Editing a minibinder against a Sphingomonas DUF2147 domain-containing protein

The target is a DUF2147 domain-containing protein from Sphingomonas.

Target sequence: MLMPLIASTLLAAAPAQSAPDWSGVWRNGSNSVHIRASRCGEAMCGTVIWASEKAKADAAAGGTDRLVGTRIFDGFTPEEGEWVGEVYVPDLAKSFSGSIWMEGRNTLVGRGCLFGNFGCREQRWTRVADTARPKPKRRR

Starting binder sequence: QNKGRLMTLADFYRGARIVRREAKKQGYNFSDREIAEYAVAYHVIQQGLKPKDLKAYYHLDDQ

Backbone model:
Amino acid sequence: MLMPLIASTLLAAAPAQSAPDWSGVWRNGSNSVHIRASRCGEAMCGTVIWASEKAKADAAAGGTDRLVGTRIFDGFTPEEGEWVGEVYVPDLAKSFSGSIWMEGRNTLVGRGCLFGNFGCREQRWTRVADTARPKPKRRR
Amino acid sequence: QNKGRLMTLADFYRGARIVRREAKKQGYNFSDREIAEYAVAYHVIQQGLKPKDLKAYYHLDDQ
């Protein structure tokens, strides 16, 4: 077997390309929390940008005093068609390992387990169109 | 419906029993504090229960 062509060798050296990222604004099923997903270095992160008064009260009761601004998805990196990282659960003030993938362009699915294969749960988030996101107060 | 109701002490002990059984089955050796934390997490995440005073459950860990 001869050595690969120079161009082929260079192309083979770029395995770091990830699945399409999940940047954007997402809401949970009950529409009580909105998160903004964006790059955090080479990873993806998600931060709460809005929450209902009930969601904020529940989070505070669980030990998360400032829900808006809290990083829920932390350090998600690509692995075989999904993203893996840490999920912070505000109502418990604790993080768990989790995975995230997309179903189409408008559904984000998160899965995590309490430990091992016990206490697993999937949660679906729906993309919020850009026009649904509150803009800074400015007139048009 | 259990969604949104407050988690009772009876709920907590039931969850702790479940967590201990599963930890043993999978070979985990959790402390009593870890069992308590997983019991609360189990109910909140899996059953939709609301812990009104989470510190009361964690104070069991200080004993």

All structures and binding effects described here are computed, and none has been measured.

What happens when the starting binder takes E22L, E37D, A41E and Y42S? Its E22 lies against target F115 and F118, E37 forms a salt bridge with target K94, A41 touches target L92, and Y42 meets target L114 and F118.

Prediction: Binding is much weaker, and no reliable complex emerges. Losing an aromatic ring and placing a charge beside a leucine probably both suit this nonpolar surface poorly.

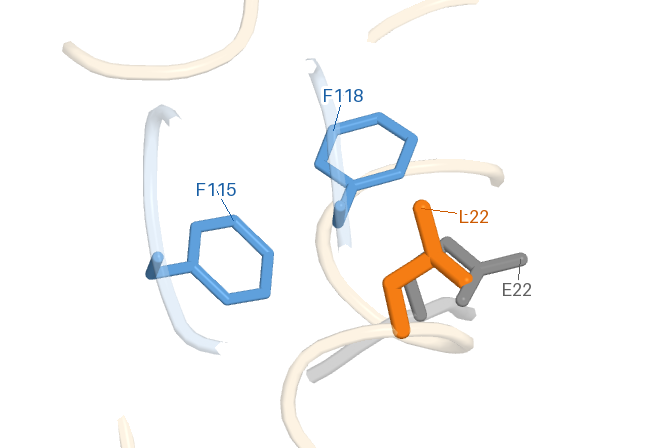
E22L is overlaid on the earlier pose near target F115 and F118, with the old side chain gray, the new one orange and target residues blue. In every panel, a dashed line is a polar contact in that particular model; the text goes by what most predictions agree on, which may be fewer bonds.

How does the binder fare with Q26L and Y42V? Q26 hydrogen-bonds to the side chain and backbone of target N117, while Y42 covers target L114 and F118.

Prediction: The modelled interface deteriorates sharply, leaving the binder's placement uncertain. Leucine cannot supply glutamine's hydrogen bonds, and valine may be too short to replace the ring.

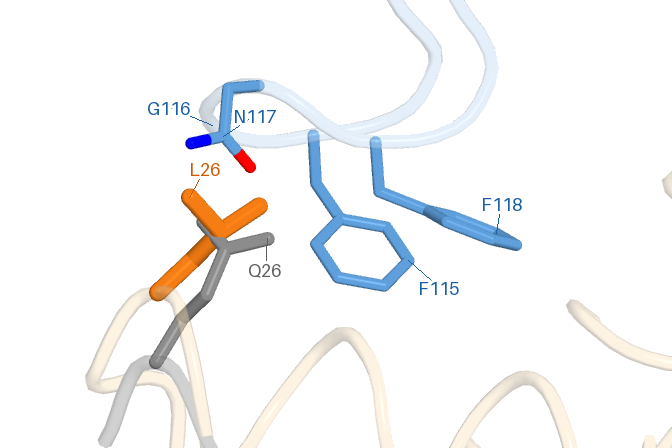
Q26L is overlaid on the earlier pose beside target F115, G116, N117 and F118.

What follows from Y28T and Y38I? Binder Y28 rests on target F115 and G116 and hydrogen-bonds to the latter's backbone, while Y38 contacts target L114 and F115.

Prediction: Affinity is expected to fall greatly, with no dependable pose. The smaller side chains may leave target F115 poorly enclosed.

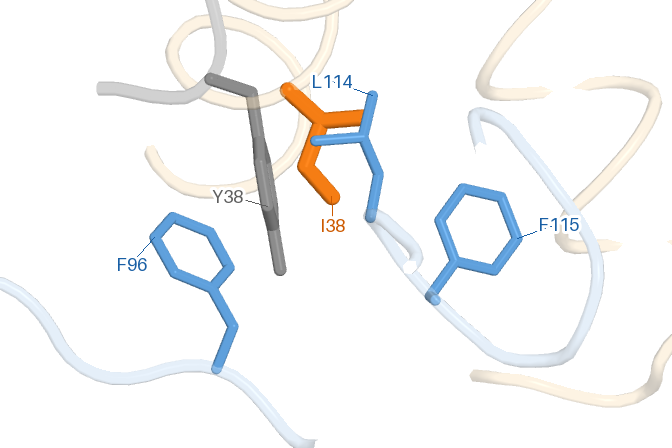
Y38I is shown with target F96, L114 and F115.

What about E22D with Y42Q? Both original residues touch target F118, with E22 also reaching target F115 and Y42 target L114.

Prediction: Computed binding is far weaker, and the docking is unresolved. A shorter acid and a polar amide probably offer these hydrophobic residues less surface.

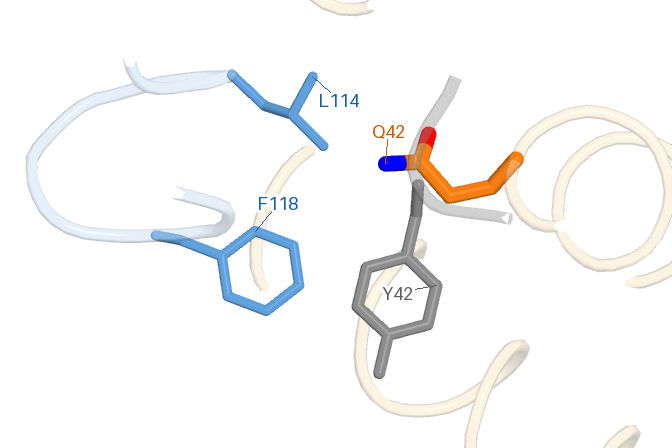
Y42Q is overlaid on the earlier pose near target L114 and F118.

How do the loop edits F30S and K50V play out? F30 touches target F115, and K50 forms a salt bridge with target D58 while lying near the like-charged target K54.

Prediction: Modelled binding is greatly reduced. Neither new residue keeps a consistent contact, and binder Q26 loses its bond to the backbone of target N117. Removing the ring may loosen that neighborhood, though the lost salt bridge could also matter.

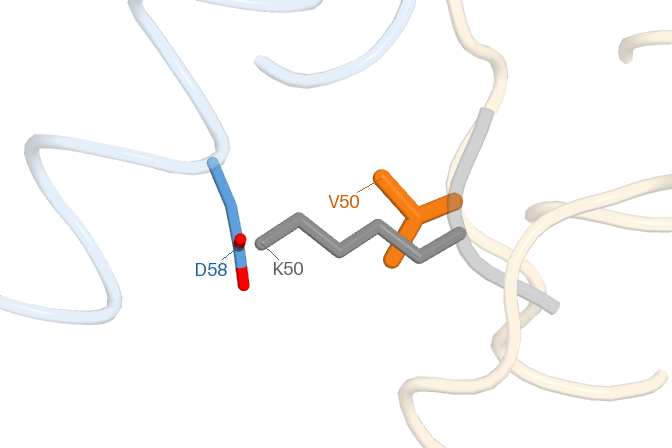
K50V is shown with target D58.

What do Y42F and P51T do? Y42, in the binder's second helix, meets target L114 and F118, and loop residue P51 grazes target A61.

Prediction: The modelled interface deteriorates. F42 keeps the same partners, but T51 has no lasting contact and the binder shifts. Its I45 trades target L92 and F96 for L114, and its Q46 loses a bond to the backbone of target G119. Either edit could cause the movement.

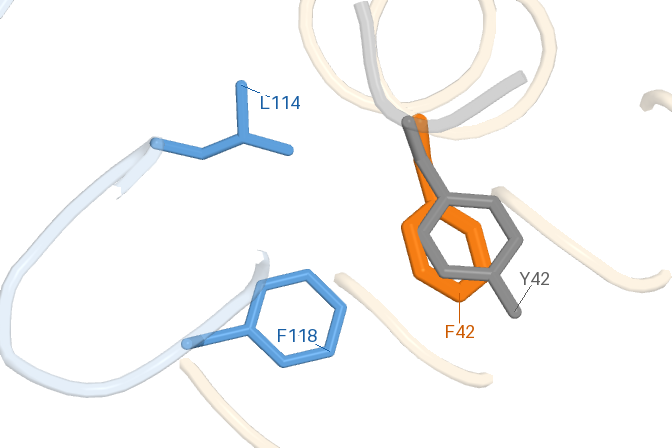
Y42F is shown with target L114 and F118.

What if a candidate combines Q26M, Y28F, E37A and Y42F? Q26 and Y28 hydrogen-bond to target N117 and G116 respectively, E37 pairs with target K94, and Y42 lies on target L114 and F118.

Prediction: A large loss of affinity is expected, with no trustworthy arrangement of the complex. Stripping several polar groups at once may remove interactions that align the binder.

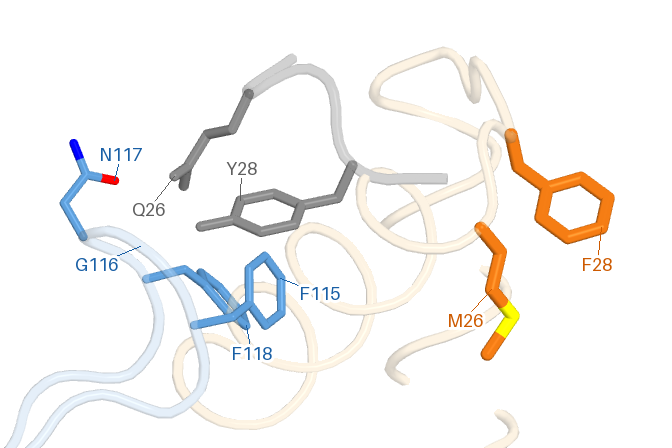
Q26M and Y28F are overlaid on the earlier pose near target F115, G116, N117 and F118.

Where do V19Y and V44N lead? V19, in the first helix, touches target F115, and V44, in the second, touches target L92.

Prediction: Computed binding drops steeply, and the binder finds no clear position. Tyrosine may crowd its site, while asparagine is a poor chemical match for leucine.

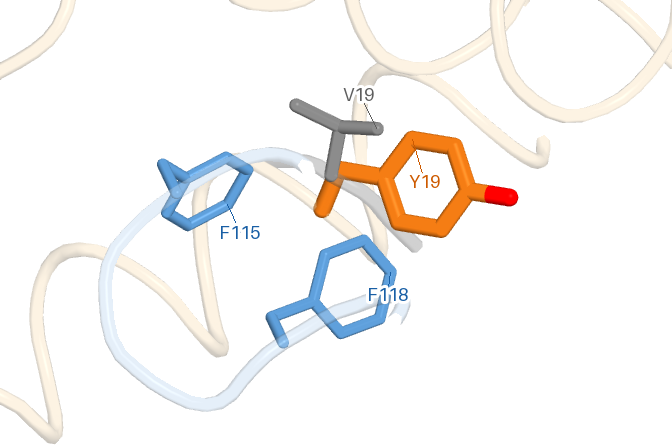
V19Y is overlaid on the earlier pose beside target F115 and F118.

What comes of E22L, V40L, A41P and K52D? E22 contacts target F115 and F118, A41 sits against target L92, V40 brushes that same leucine, and K52 has no regular partner.

Prediction: Modelled binding is much weaker, without a credible pose. Proline within the second helix is a plausible cause because it interrupts backbone hydrogen bonding, but its effect is not isolated.

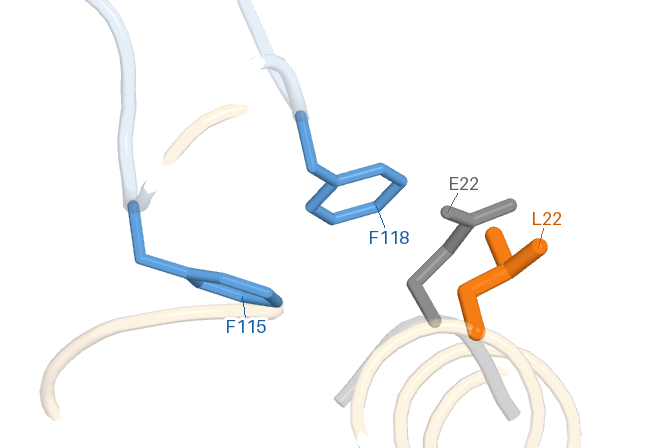
E22L is overlaid on the earlier pose with target F115 and F118.

How does the pair V44I and Q46L perform? V44 touches target L92, while Q46 lies against target G119 and hydrogen-bonds to the backbones of target G119 and C120.

Prediction: The pair is expected to reduce affinity. I44 still meets target L92, and L46 contacts target G119 and R121. Binder I45 gains target V89, and binder P51 settles against target A61 and G62. The hydrogen bonds disappear, but the contacts alone do not settle the cause.

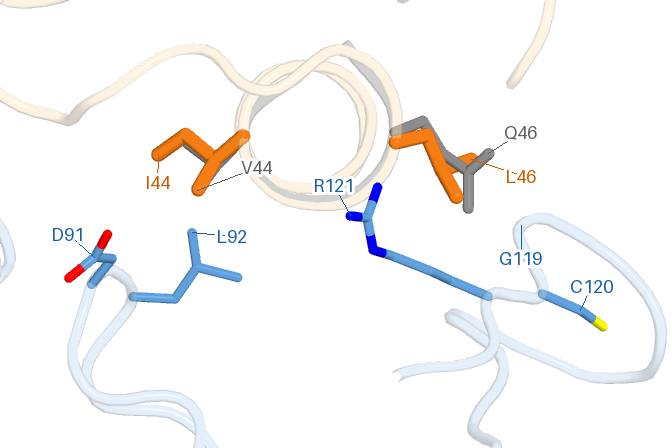
Q46L and V44I are shown with target L92, G119, C120 and R121.

What is the effect of Y28D, F30W, A41V and I45W? Y28 and F30 flank target F115, with Y28 also bonding to target G116. A41 and I45 share target L92, and I45 extends to target F96 and R121.

Prediction: The modelled interface deteriorates severely, and no pose is convincing. A charge beside target F115 and added bulk at the other sites could each disturb the fit.

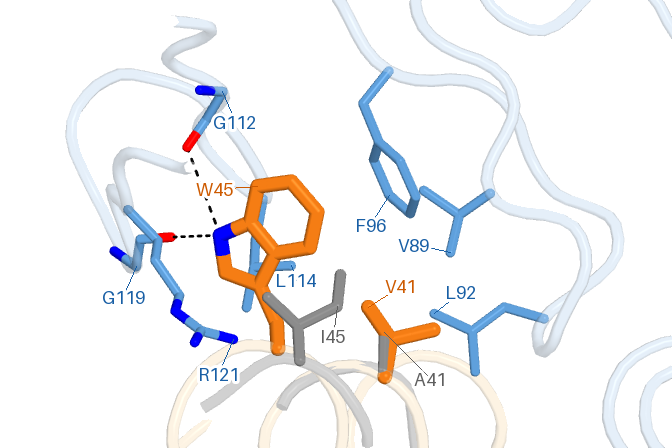
I45W and A41V are shown with target V89, L92, F96, L114 and R121.

And Y28H with Y58I? Y28 contacts target F115 and bonds to the backbone of target G116, whereas Y58, in the third helix, only skims target K94.

Prediction: Computed binding is greatly reduced. H28 retains target F115 but loses G116, and the binder moves. Its Q26 gains contact with target F115 but loses the bond to the N117 backbone, while its I45 leaves target L92 and F96 for L114. The smaller, more polar ring may hold this region less well.

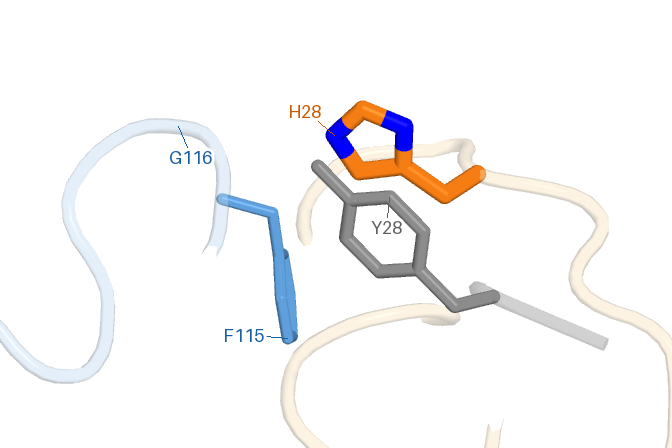
Y28H is shown with target F115 and G116.

What results from E37D, A41G, Y42F and K50L? E37 and K50 form salt bridges with target K94 and D58 respectively, A41 touches target L92, and Y42 meets target L114 and F118.

Prediction: Far weaker binding is expected. F42 keeps its partners, but D37 only grazes target K94, G41 target L114, and L50 target R121 and Q123. In the shifted pose, binder Y38 bonds to the backbone of target L114, while I45 leaves target L92 and F96. Lost charge pairs and a more flexible helix may both contribute.

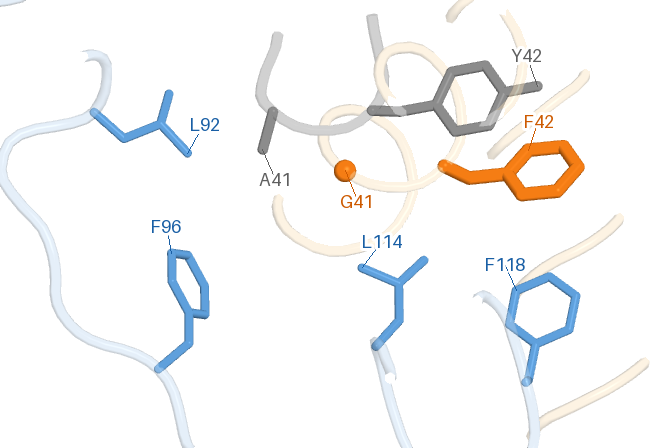
Y42F and A41G are shown with target L92, F96, L114 and F118.

How does a candidate with K3E, F30L, Y42F and Q46F compare? K3 has no stable contact, F30 touches target F115, Y42 meets target L114 and F118, and Q46 bonds to the backbones of target G119 and C120.

Prediction: Modelled binding is weaker. L30 and F42 keep their partners, E3 brushes target K54, and F46 lies on target G119, C120 and R121. Binder Y38 gains a bond to the backbone of target L114, but I45 loses target F96 and R121, perhaps displaced by its bulky new neighbor.

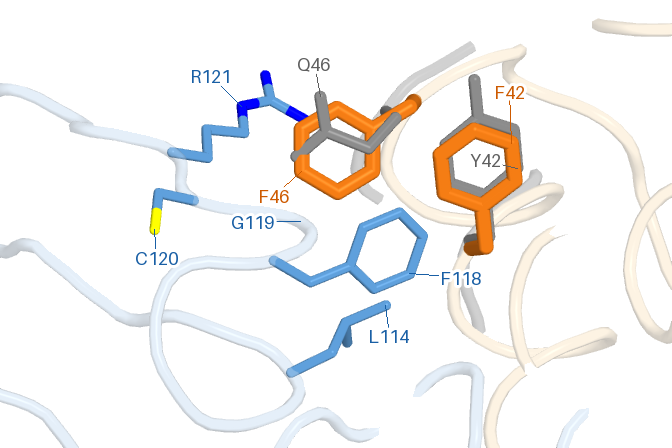
Q46F and Y42F are shown with target L114, F118, G119, C120 and R121.

What changes with Y38F and Y58D? Y38 rests on target L114 and F115, and Y58 lightly touches target K94.

Prediction: Computed binding is reduced. F38 keeps the same partners and D58 makes no persistent contact, so the contacts offer little explanation.

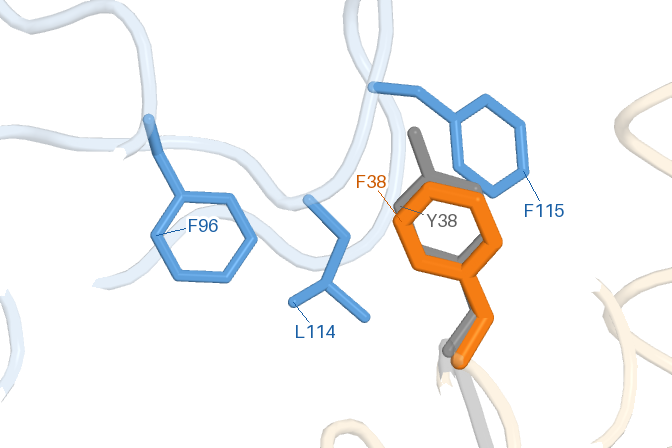
Y38F is shown with target F96, L114 and F115.

What happens with P51V and L54P? Loop residue P51 grazes target A61, and L54, in the third helix, contacts target G62.

Prediction: Modelled binding is much stronger, and both edits carry forward into the best design so far. V51 lightly touches target A61, G62, D91 and L92, while P54 sits against target G62 and L92. Binder D53 gains a backbone-to-backbone hydrogen bond with target A61, and A41 gains target F96 and L114, although Y42 loses target L114. Proline often suits the start of a helix and may brace the adjoining loop, but the two edits share the credit.

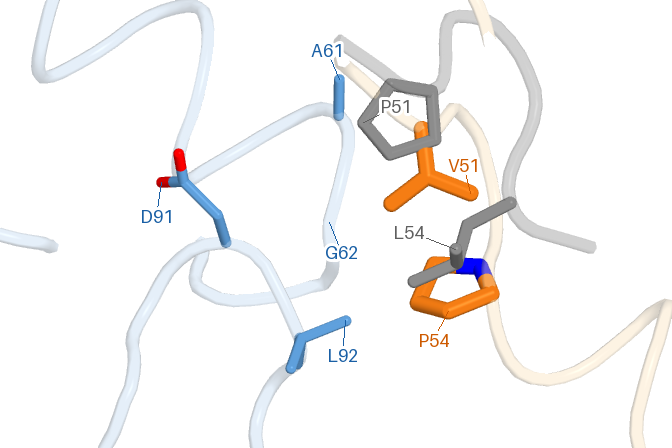
L54P and P51V are shown with target A61, G62, D91 and L92.

How does this new design respond to A23K, A41V, V44E and V51F? A23 touches target F115, A41 target F96 and L114, and V44 target L92. V51 skims target A61, G62, D91 and L92.

Prediction: Affinity is expected to drop greatly, and the binder cannot be placed reliably. Charges at nonpolar contacts and extra bulk in tight spaces are both plausible causes.

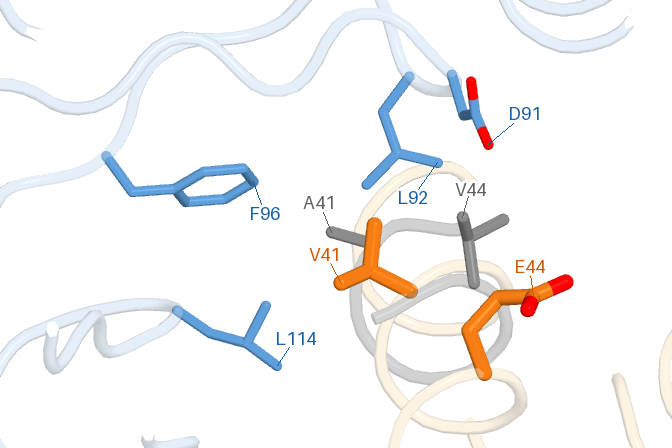
A41V and V44E are shown with target D91, L92, F96 and L114.

What if it takes E22F, I45W, Q46M and V51K instead? E22 meets target F115 and F118, and I45 contacts target V89, L92, F96 and R121. Q46 touches target G119 and bonds to the C120 backbone, while V51 has only its glancing contacts.

Prediction: Computed binding is weaker than for the best design so far. F22 keeps only target F118, and M46 meets target G119 and R121. W45 hydrogen-bonds with target G119 and R121 but leaves L92 and F96, and K51 bonds to the backbones of target G62 and L92. These gains may not offset the poorer cover of target F96 and the loss of binder D53's bond to target A61.

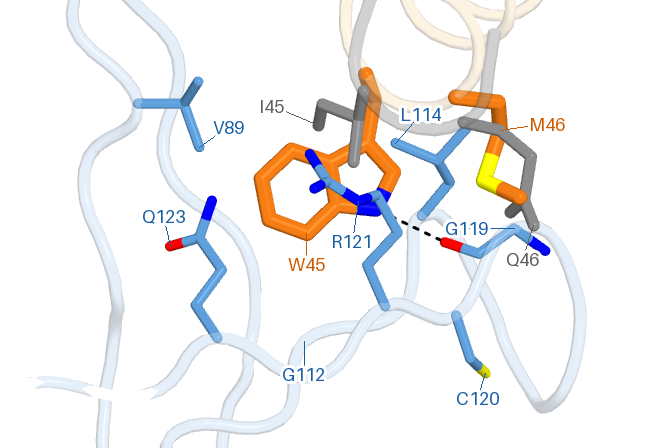
I45W and Q46M are shown with target V89, G112, L114, G119, C120 and R121.

What do Y28F, N29K, H43N and Q46I bring? Y28 lies on target F115 and G116 and bonds to the latter's backbone. Q46 touches target G119 and bonds to the C120 backbone, while binder N29 and H43 have no regular partners.

Prediction: The modelled interface improves, and all four edits are kept. F28 and I46 retain the packing without the hydrogen bonds, and K29 and N43 still lack lasting contacts. Binder Y42 regains target L114 as A41 loses it, and I45 loses target R121. Those hydrogen bonds appear dispensable here, though the contacts do not clearly explain the gain.

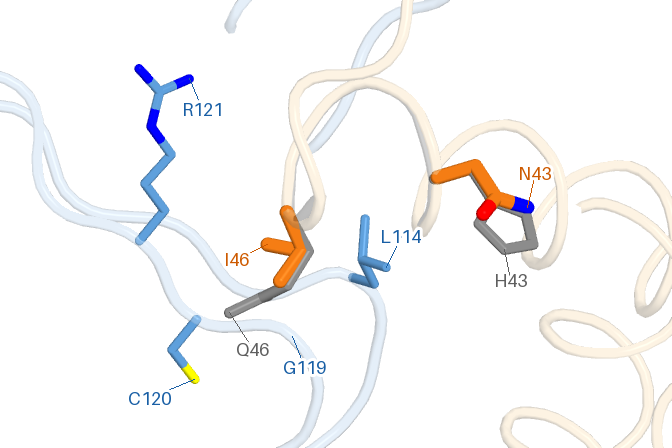
Q46I and H43N are shown with target L114, G119, C120 and R121.

The best design overall carries Y28F, N29K, H43N, Q46I, P51V and L54P, and its predicted binding is much stronger than that of the starting binder.

Final binder sequence: QNKGRLMTLADFYRGARIVRREAKKQGFKFSDREIAEYAVAYNVIIQGLKVKDPKAYYHLDDQ

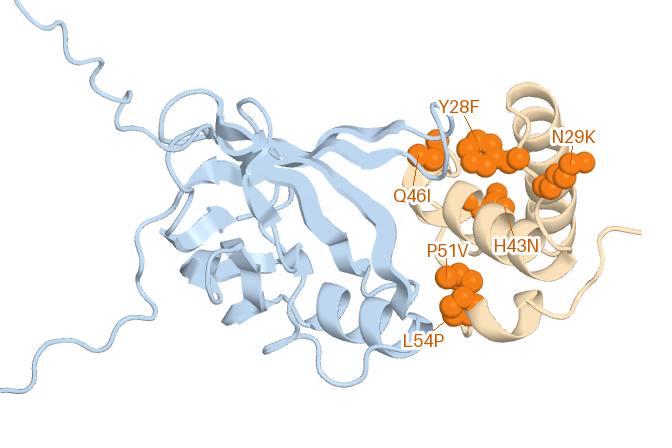
The whole final complex is shown with the target pale blue, the binder pale orange and side chains that differ from the start as orange spheres.

The predictions favor a binder that surrounds target L114, F115 and F118, using aromatic rings at binder positions 28, 30, 38 and 42 alongside I18, V19, E22 and a small A23. Against target V89, L92 and F96, they favor a small binder A41 and branched, nonpolar V44 and I45. Binder Q26 supplies hydrogen bonds to target N117, and E37 a salt bridge to target K94. Binder V51 and P54 together give the largest predicted gain, with the backbone of D53 bonding to target A61. Isoleucine is accommodated at binder position 46, although candidates with leucine, methionine or phenylalanine there fare worse.

The predictions disfavor replacing the interface rings with small or polar side chains, adding charge at nonpolar contacts, enlarging binder positions 41 and 45, and putting proline or glycine at 41. Every candidate that changes binder Y42 loses ground, even with phenylalanine. Because the edits always come in groups, each of these single-position preferences remains an inference.